# Side-chain replacements in a minibinder against a Paenibacillus N-acetyltransferase

This site on an N-acetyltransferase from Paenibacillus posed a problem of mixed chemistry. Aromatic and aliphatic side chains lay among acids, bases and amides, so a binder had to cover greasy surface while leaving polar groups with partners or access to water. All the complexes described here were modeled, and every binding outcome is a prediction drawn from those models, with nothing measured.

Target: MIRKRIPAKDDRILVRLTEKELLPYTRMTVPEANVNLSEMKKRFKLGETFVVDEGSSAAGFVSVQVSDDSLFVDMLAVDSRFQGRGLGTSLMEHAERYGRKLKCRASRLYVDSVNEKAISFYLSKGYTIKSYVPQLRIHLMEKGL

Starting binder, 63 residues: SEEVRELKKLFVSIGIGYFGMSKEEAEEHWDKVAEKYPDDPNLRDKAFNYLQDWKIREIRGYN

Computed backbone of the complex, before any changes:
């Protein structure tokens, strides 16, 4: 079910998922925020991206980058049509196994403070809120690996 | 100082984890902030405002 990203197959779908599921929260502080294919490809190349399918196309993804001994969960998005089925849990478990394989000591992520559903999800996965950045209205959340 | 070192770490982690920068790109942006505001008691606010403003400028440049 969880597989590595295939750029030619997935990238336009992953851009759409980002636009639909993540970008609205960013726009609350950066109204002109957009996402495009070329910038997303650059972002994906900095780390690893894992995809979950429903049928023949991506229903969700997690994109991560490792820096020093931290796994950074850059993006996690699940198509709203398929939420509530454990896909986000499966993606996060896969990302965390990847981080442990690379000897990461912690997993870290930033979530828009208005995204209460995502915050509750991460709390349920063992993350804790470590700080708040008021200029960006984001929380840093962290979990030991 | 210890406060500046910890602020740099946080700035770089936001660049990586929220903005999707490489570590090297995030550090280049930090260096610009630190050079512009040496010994500024409001460095924290200046640094985070830089990150917000940088993203707005980059988005507009990509149309």
């Amino acid at each position: 079910m969880i597989r590595k990203r295939i750029p030619a197959k997935d990238d336009r779908i992953l851009v759409r998922l980002t636009e639909k599921e993540l970008l609205p929260y960013t726009r609350m502080t950066v109204p002109e925020a957009n996402v495009n294919l070329s910038e997303m490809k650059k972002r994906f190349k900095l780390g690893e991206t894992f995809v979950v399918d429903e049928g023949s196309s991506a229903a969700g993804f997690v994109s991560v980058q490792v820096s020093d001994d931290s796994l950074f969960v850059d993006m996690l998005a699940v198509d709203s049509r398929f939420q509530g089925r454990g896909l986000g849990t499966s993606l996060m478990e896969h990302a965390e196994r990847y981080g442990r394989k690379l000897k990461c000591r912690a997993s870290r992520l930033y979530v828009d403070s208005v995204n209460e559903k995502a915050i509750s999800f991460y709390l349920s996965k063992g993350y804790t809120i470590k700080s708040y950045v008021p200029q960006l209205r984001i929380h840093l959340m962290e979990k030991g690996l | 100082s210890e406060e500046v070192r910890e602020l740099k770490k946080l700035f770089v982690s936001i660049g990586i984890g929220y903005f999707g920068m490489s570590k090297e790109e995030a550090e280049e942006h930090w260096d610009k902030v630190a050079e512009k505001y040496p010994d500024d008691p409001n460095l924290r606010d200046k640094a985070f405002n830089y990150l917000q403003d940088w993203k707005i400028r980059e988005i507009r440049g990509y149309n």

Each step made one or two replacements in the reference, the best binder up to that point.

1. I16→F/G17→W enlarged two neighbors in binder helix 1. I16 had rested against target Q65 and F72, while G17 grazed target F72, V73, D74 and Y110. The variant scored far below the reference. No reliable binding arrangement emerged, perhaps because one or both rings lacked room.

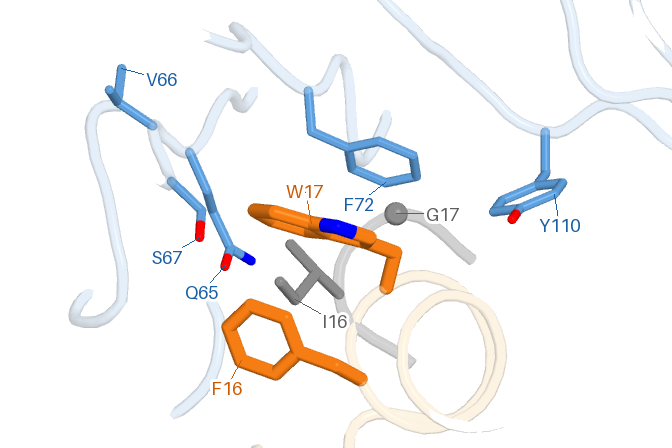
I16→F/G17→W near target Q65, S67, F72 and Y110, with old side chains in gray, new ones in orange and target residues in blue. In every panel, a dashed line is a polar contact in that particular model; the text follows the consensus of the predictions, so the two can differ.

2. I14→F/N49→R replaced a helix 1 isoleucine lying against target Y110 and V133, and a helix 3 asparagine that brushed target Q135. Predicted affinity decreased sharply. The binder could not be placed with confidence, so neither replacement could be singled out.

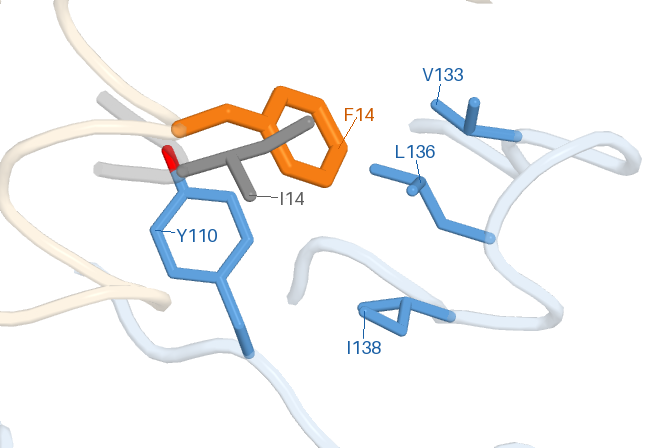
I14→F beside target Y110, V133, L136 and I138.

3. Y62→H changed a residue in the binder's tail that had leaned on target E39. It came out ahead in the prediction and became the reference. The histidine had no consistent target partner, leaving the gain unexplained by contacts.

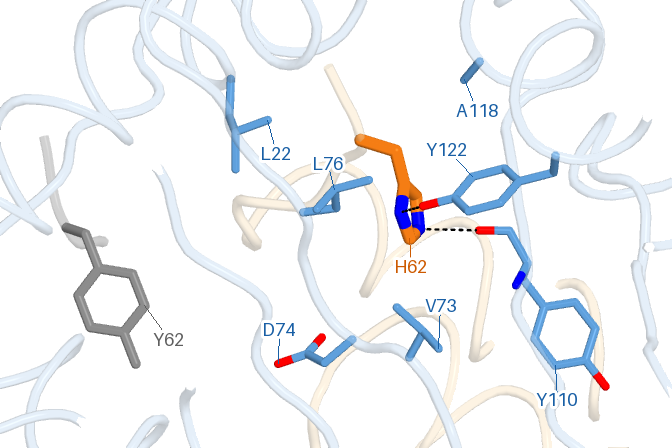
Y62→H with target L22, V73, D74, Y110 and Y122, the old binder overlaid on the new pose.

4. S22→K/Q52→F altered a loop serine touching target L46 and a helix 3 glutamine that met target L136 and hydrogen-bonded to the backbone of target Q135. The pair scored below the reference. Both packing contacts survived, but phenylalanine could not supply the hydrogen bond. That loss or the longer lysine may have been responsible.

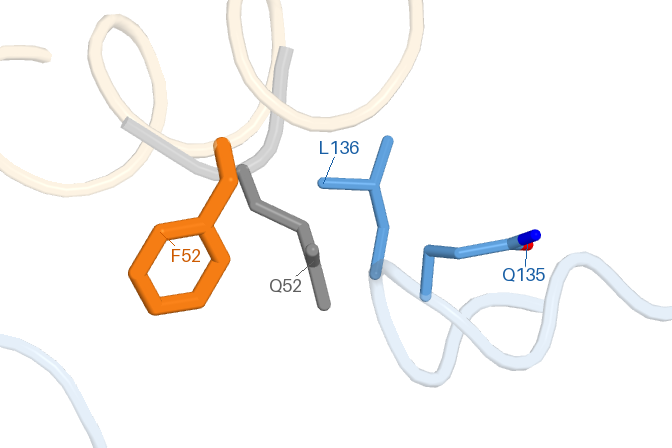
Q52→F beside target Q135 and L136.

5. G17→W, now alone, replaced the glycine close to target F72, V73, D74 and Y110. It fell far behind in the prediction, with no dependable pose. Helix 1 probably approached the target's strands too closely here to admit a large side chain, which would suffice to explain step 1.

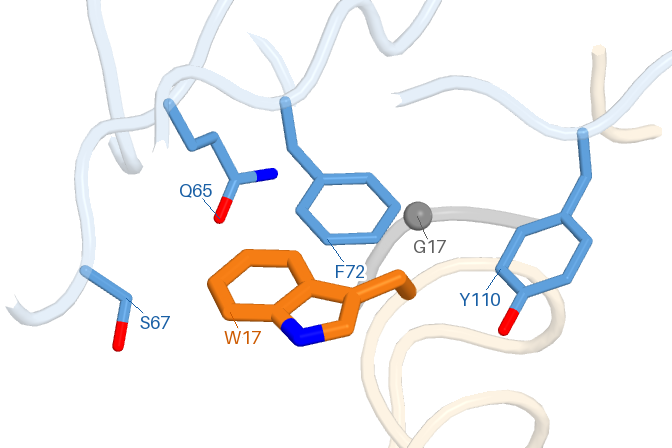
G17→W near target Q65, S67, F72 and Y110.

6. G17→W/K55→Q paired the same glycine replacement with one in helix 3, where K55 had formed a salt bridge with target D112 and a hydrogen bond to the backbone of target L136. The variant scored far below the reference. The binder shifted, setting W17 against target Q65, S67 and F72, and Q55 against target V30. Binder S13 and I16 lost their hold on target F72, as though the tryptophan had levered the helix aside.

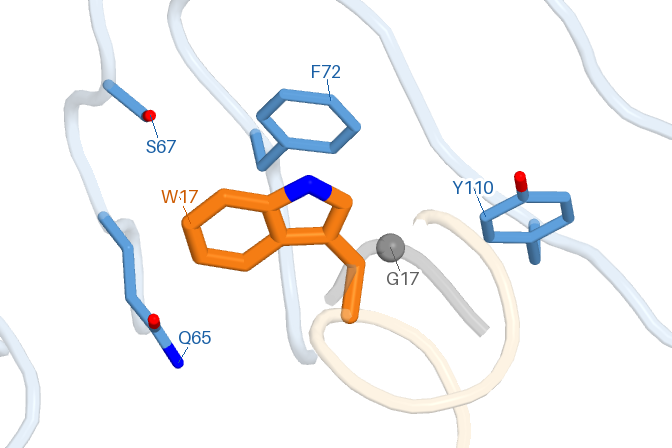
G17→W in the double variant, with target Q65, S67, F72 and Y110.

7. F48→I removed a helix 3 ring that covered target V133 and Q135. Predicted affinity was essentially unchanged, and F48 stayed. Isoleucine retained the Q135 contact, and binder I59 gained one with target T18, suggesting that the ring was dispensable or its loss offset.

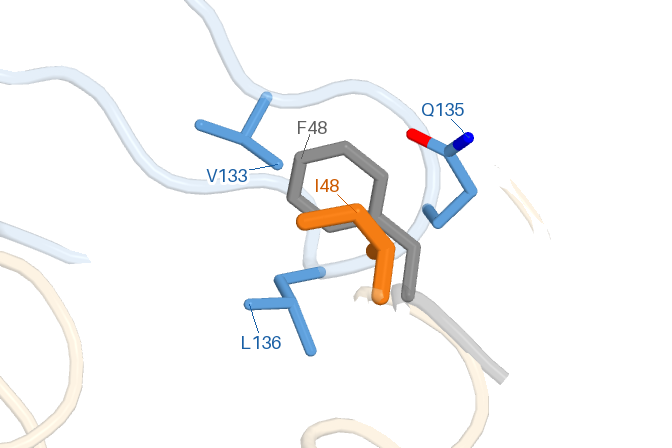
F48→I beside target V133, Q135 and L136.

8. S22→Q lengthened the loop residue next to target L46. Predicted affinity decreased. Glutamine still touched L46, so the contacts offered no explanation, although a small serine may have better suited the turn into helix 2.

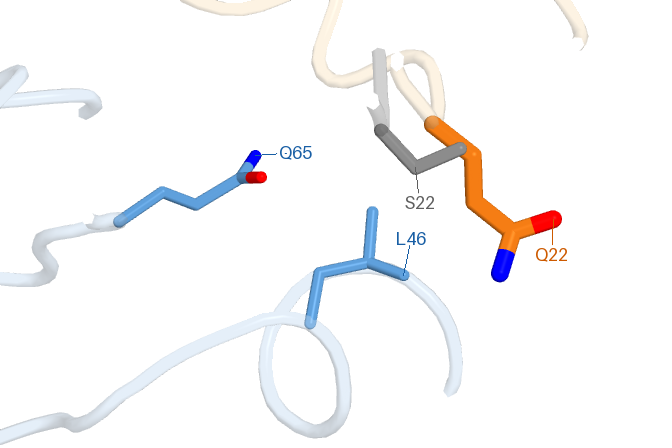
S22→Q near target L46 and Q65.

9. I59→R/H62→Y replaced a tail isoleucine that now only skimmed target T26, and restored tyrosine where histidine lacked a regular partner. The pair scored above the reference and was carried forward. R59 lay against target A33, while Y62 made no lasting contact. Elsewhere, binder D45 gained a hydrogen bond to target Q135 and binder K55 lost its bond to target L136. The benefit may have come from a broader resettling of the interface.

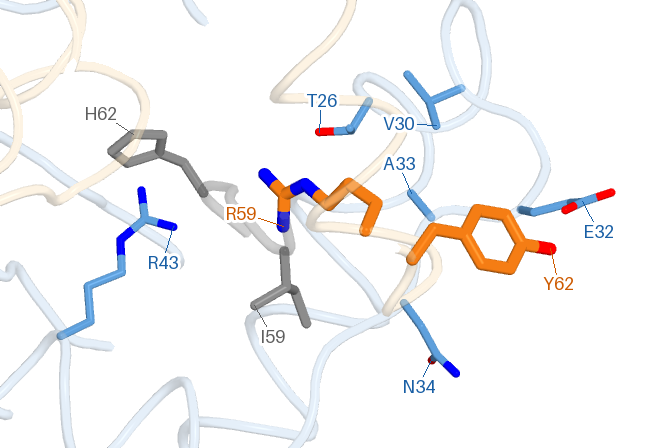
I59→R/H62→Y with target T26, E32, A33 and R43, the old binder overlaid on the new pose.

10. L10→E/F19→L changed a helix 1 leucine at the fringe of target Y110 and a loop phenylalanine resting on target L136. Predicted affinity increased, making this the reference. E10 remained peripheral and L19 only brushed target R43, but binder I14 regained target V133 and binder Y62 reached target L22. The smaller residue at 19 may have eased the fit, though its effect was not separated from that of E10.

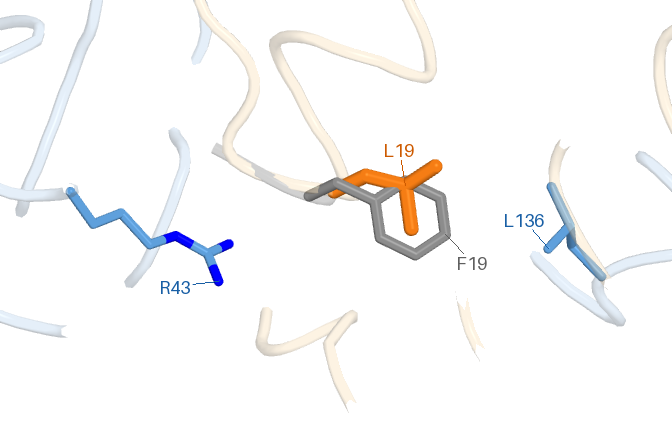
F19→L with target R43 and L136.

11. S13→F replaced a helix 1 serine that touched target F72 and hydrogen-bonded to target Y110. The variant scored level with the reference and was not kept. The ring spread over target F72, R108 and Y110, so extra packing plausibly balanced the loss of the hydrogen bond and of a salt bridge from binder R60 to target E39.

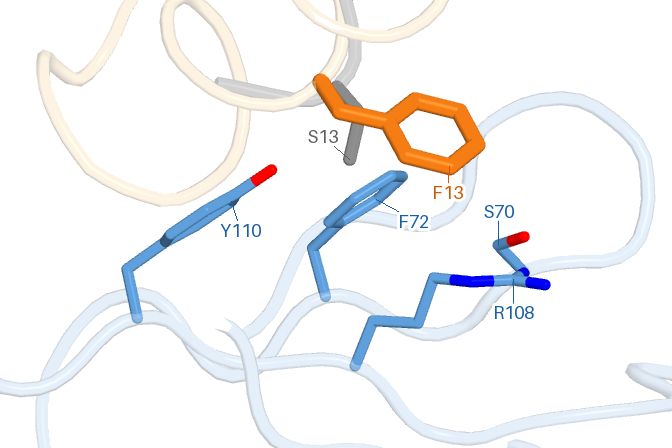
S13→F among target S70, F72, R108 and Y110.

12. G17→K/D45→H replaced the glycine facing target F72, V73, D74 and Y110, along with the helix 3 aspartate bonded to target Q135. It came out far behind in the prediction, and the model found no convincing placement. Given step 5, crowding at position 17 was the likelier cause, though the histidine may have contributed.

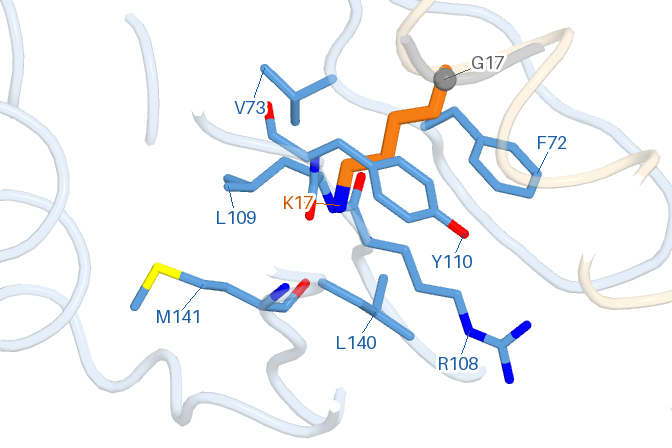
G17→K overlaid on the earlier design's pose, with target F72, V73, R108 and Y110.

13. L19→W enlarged the loop leucine that lightly touched target R43. It scored below the reference. Tryptophan reached target T26, V30 and L136, but the binder moved, separating its I16, K55 and R60 from target Q65, T29 and E39, respectively. The new packing apparently cost more than it returned.

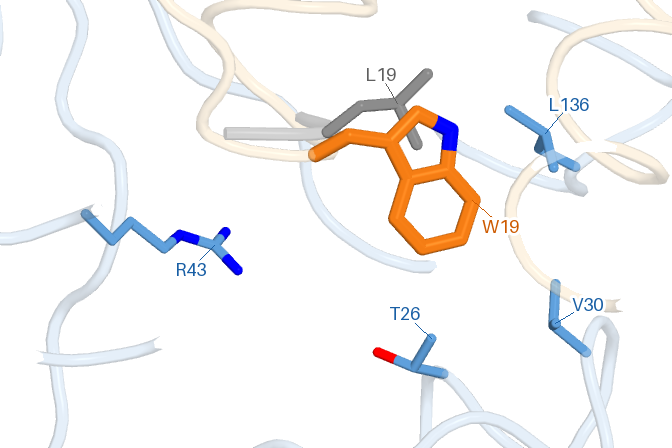
L19→W among target T26, V30, R43 and L136.

14. R59→G removed a tail side chain that lay along target E32 and A33 and hydrogen-bonded to the E32 backbone. Predicted affinity held steady, and the reference kept R59. Glycine only grazed target A33 and N34, suggesting that the arginine's contacts were worth little here.

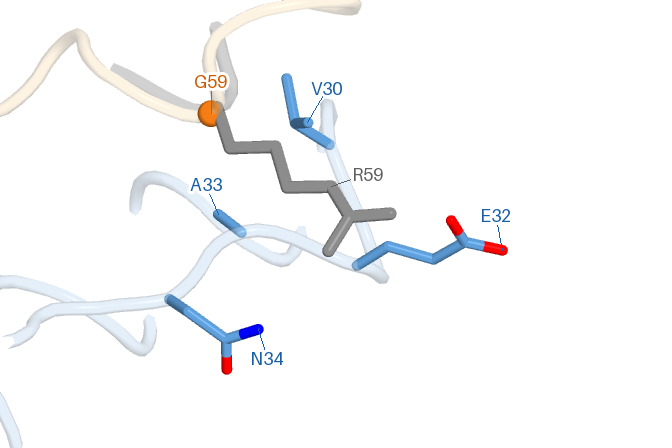
R59→G beside target V30, E32, A33 and N34.

15. D45→E extended the acid hydrogen-bonded to target Q135 by one carbon. The prediction was about even, so D45 remained. Glutamate lost the bond while binder Y62 picked up target M40, so the bond was probably either minor or compensated.

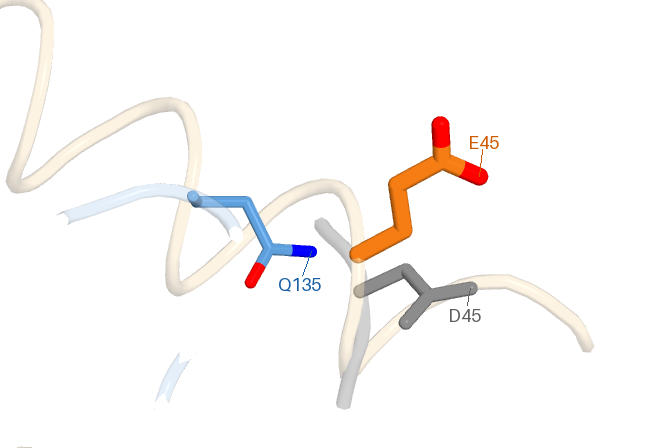
D45→E next to target Q135.

16. Y62→H was tried again, with the tyrosine now nestled among target T18, L22, L23, V35, R43 and M75 and bonded to the backbone of target N34. It scored about the same as the reference and was set aside. Histidine kept target T18, V35, R43 and M75, which was seemingly enough. The contrast with step 3 suggested that this replacement's effect depended on the surrounding design.

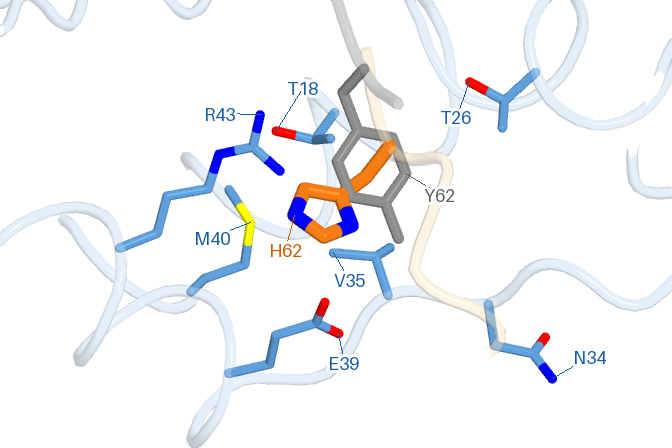
Y62→H with target T18, N34, V35, M40 and R43.

17. L51→M exchanged a helix 3 residue in marginal contact with target L136. Predicted affinity hardly moved, and L51 was retained. Methionine made equally little contact, consistent with a conservative swap at the edge of the interface.

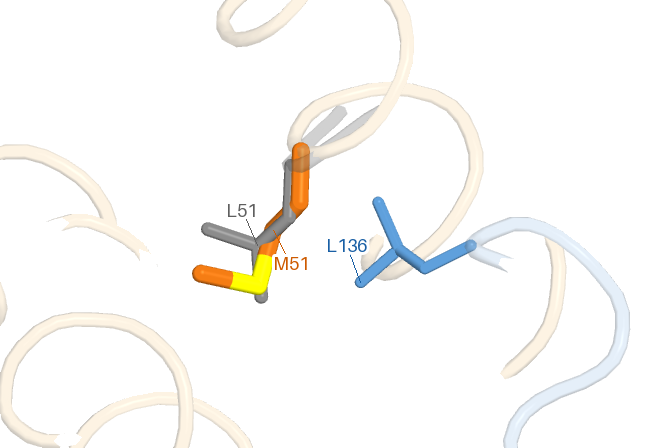
L51→M near target L136.

18. Q52→R replaced the helix 3 glutamine, which by then rested on target L136. The variant came out ahead in the prediction and became the reference. Arginine lay against target Q135 instead. A long side chain with a polar tip may have suited this target loop, although no new salt bridge appeared to explain the gain.

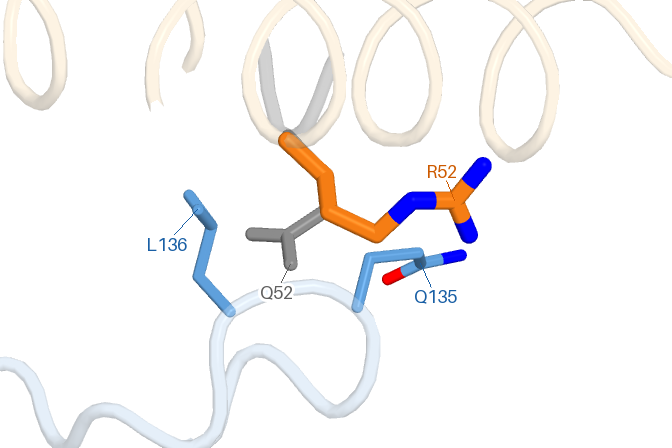
Q52→R beside target Q135 and L136.

The best design overall came from step 18. It carried L10→E/F19→L/Q52→R/I59→R, scored far above the start and had a confidently predicted interface.

Final binder: SEEVRELKKEFVSIGIGYLGMSKEEAEEHWDKVAEKYPDDPNLRDKAFNYLRDWKIRERRGYN

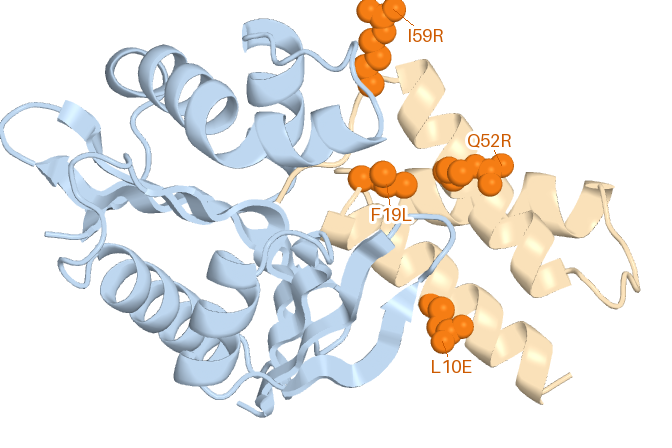
The final complex, with the target in pale blue, the binder in pale orange and side chains that differ from the start as orange spheres.

For this target, the predictions favored a first helix fitted closely to the strands. That meant glycine at binder position 17, flanked by aliphatic I14 on target Y110 and V133 and I16 on target Q65 and F72. Binder Y18, never varied, added a ring against target Y110 and I138 and a hydrogen bond to target D112. In the following loop, the preferred choices were a moderate-sized leucine at 19, introduced together with E10, and a small serine at 22. In helix 3, arginine was favored at 52, against target Q135.

The binder's tail paired R59 and R60 with target E32 and E39 and tucked Y62 into a largely hydrophobic patch, although binder positions 59 and 62, like 13, 45, 48 and 51, tolerated alternatives. The predictions argued most strongly against bulk at 17, and also against tryptophan at 19, a longer side chain at 22 and the I14→F/N49→R combination. Added contacts did not raise predicted affinity when making room for them displaced the binder.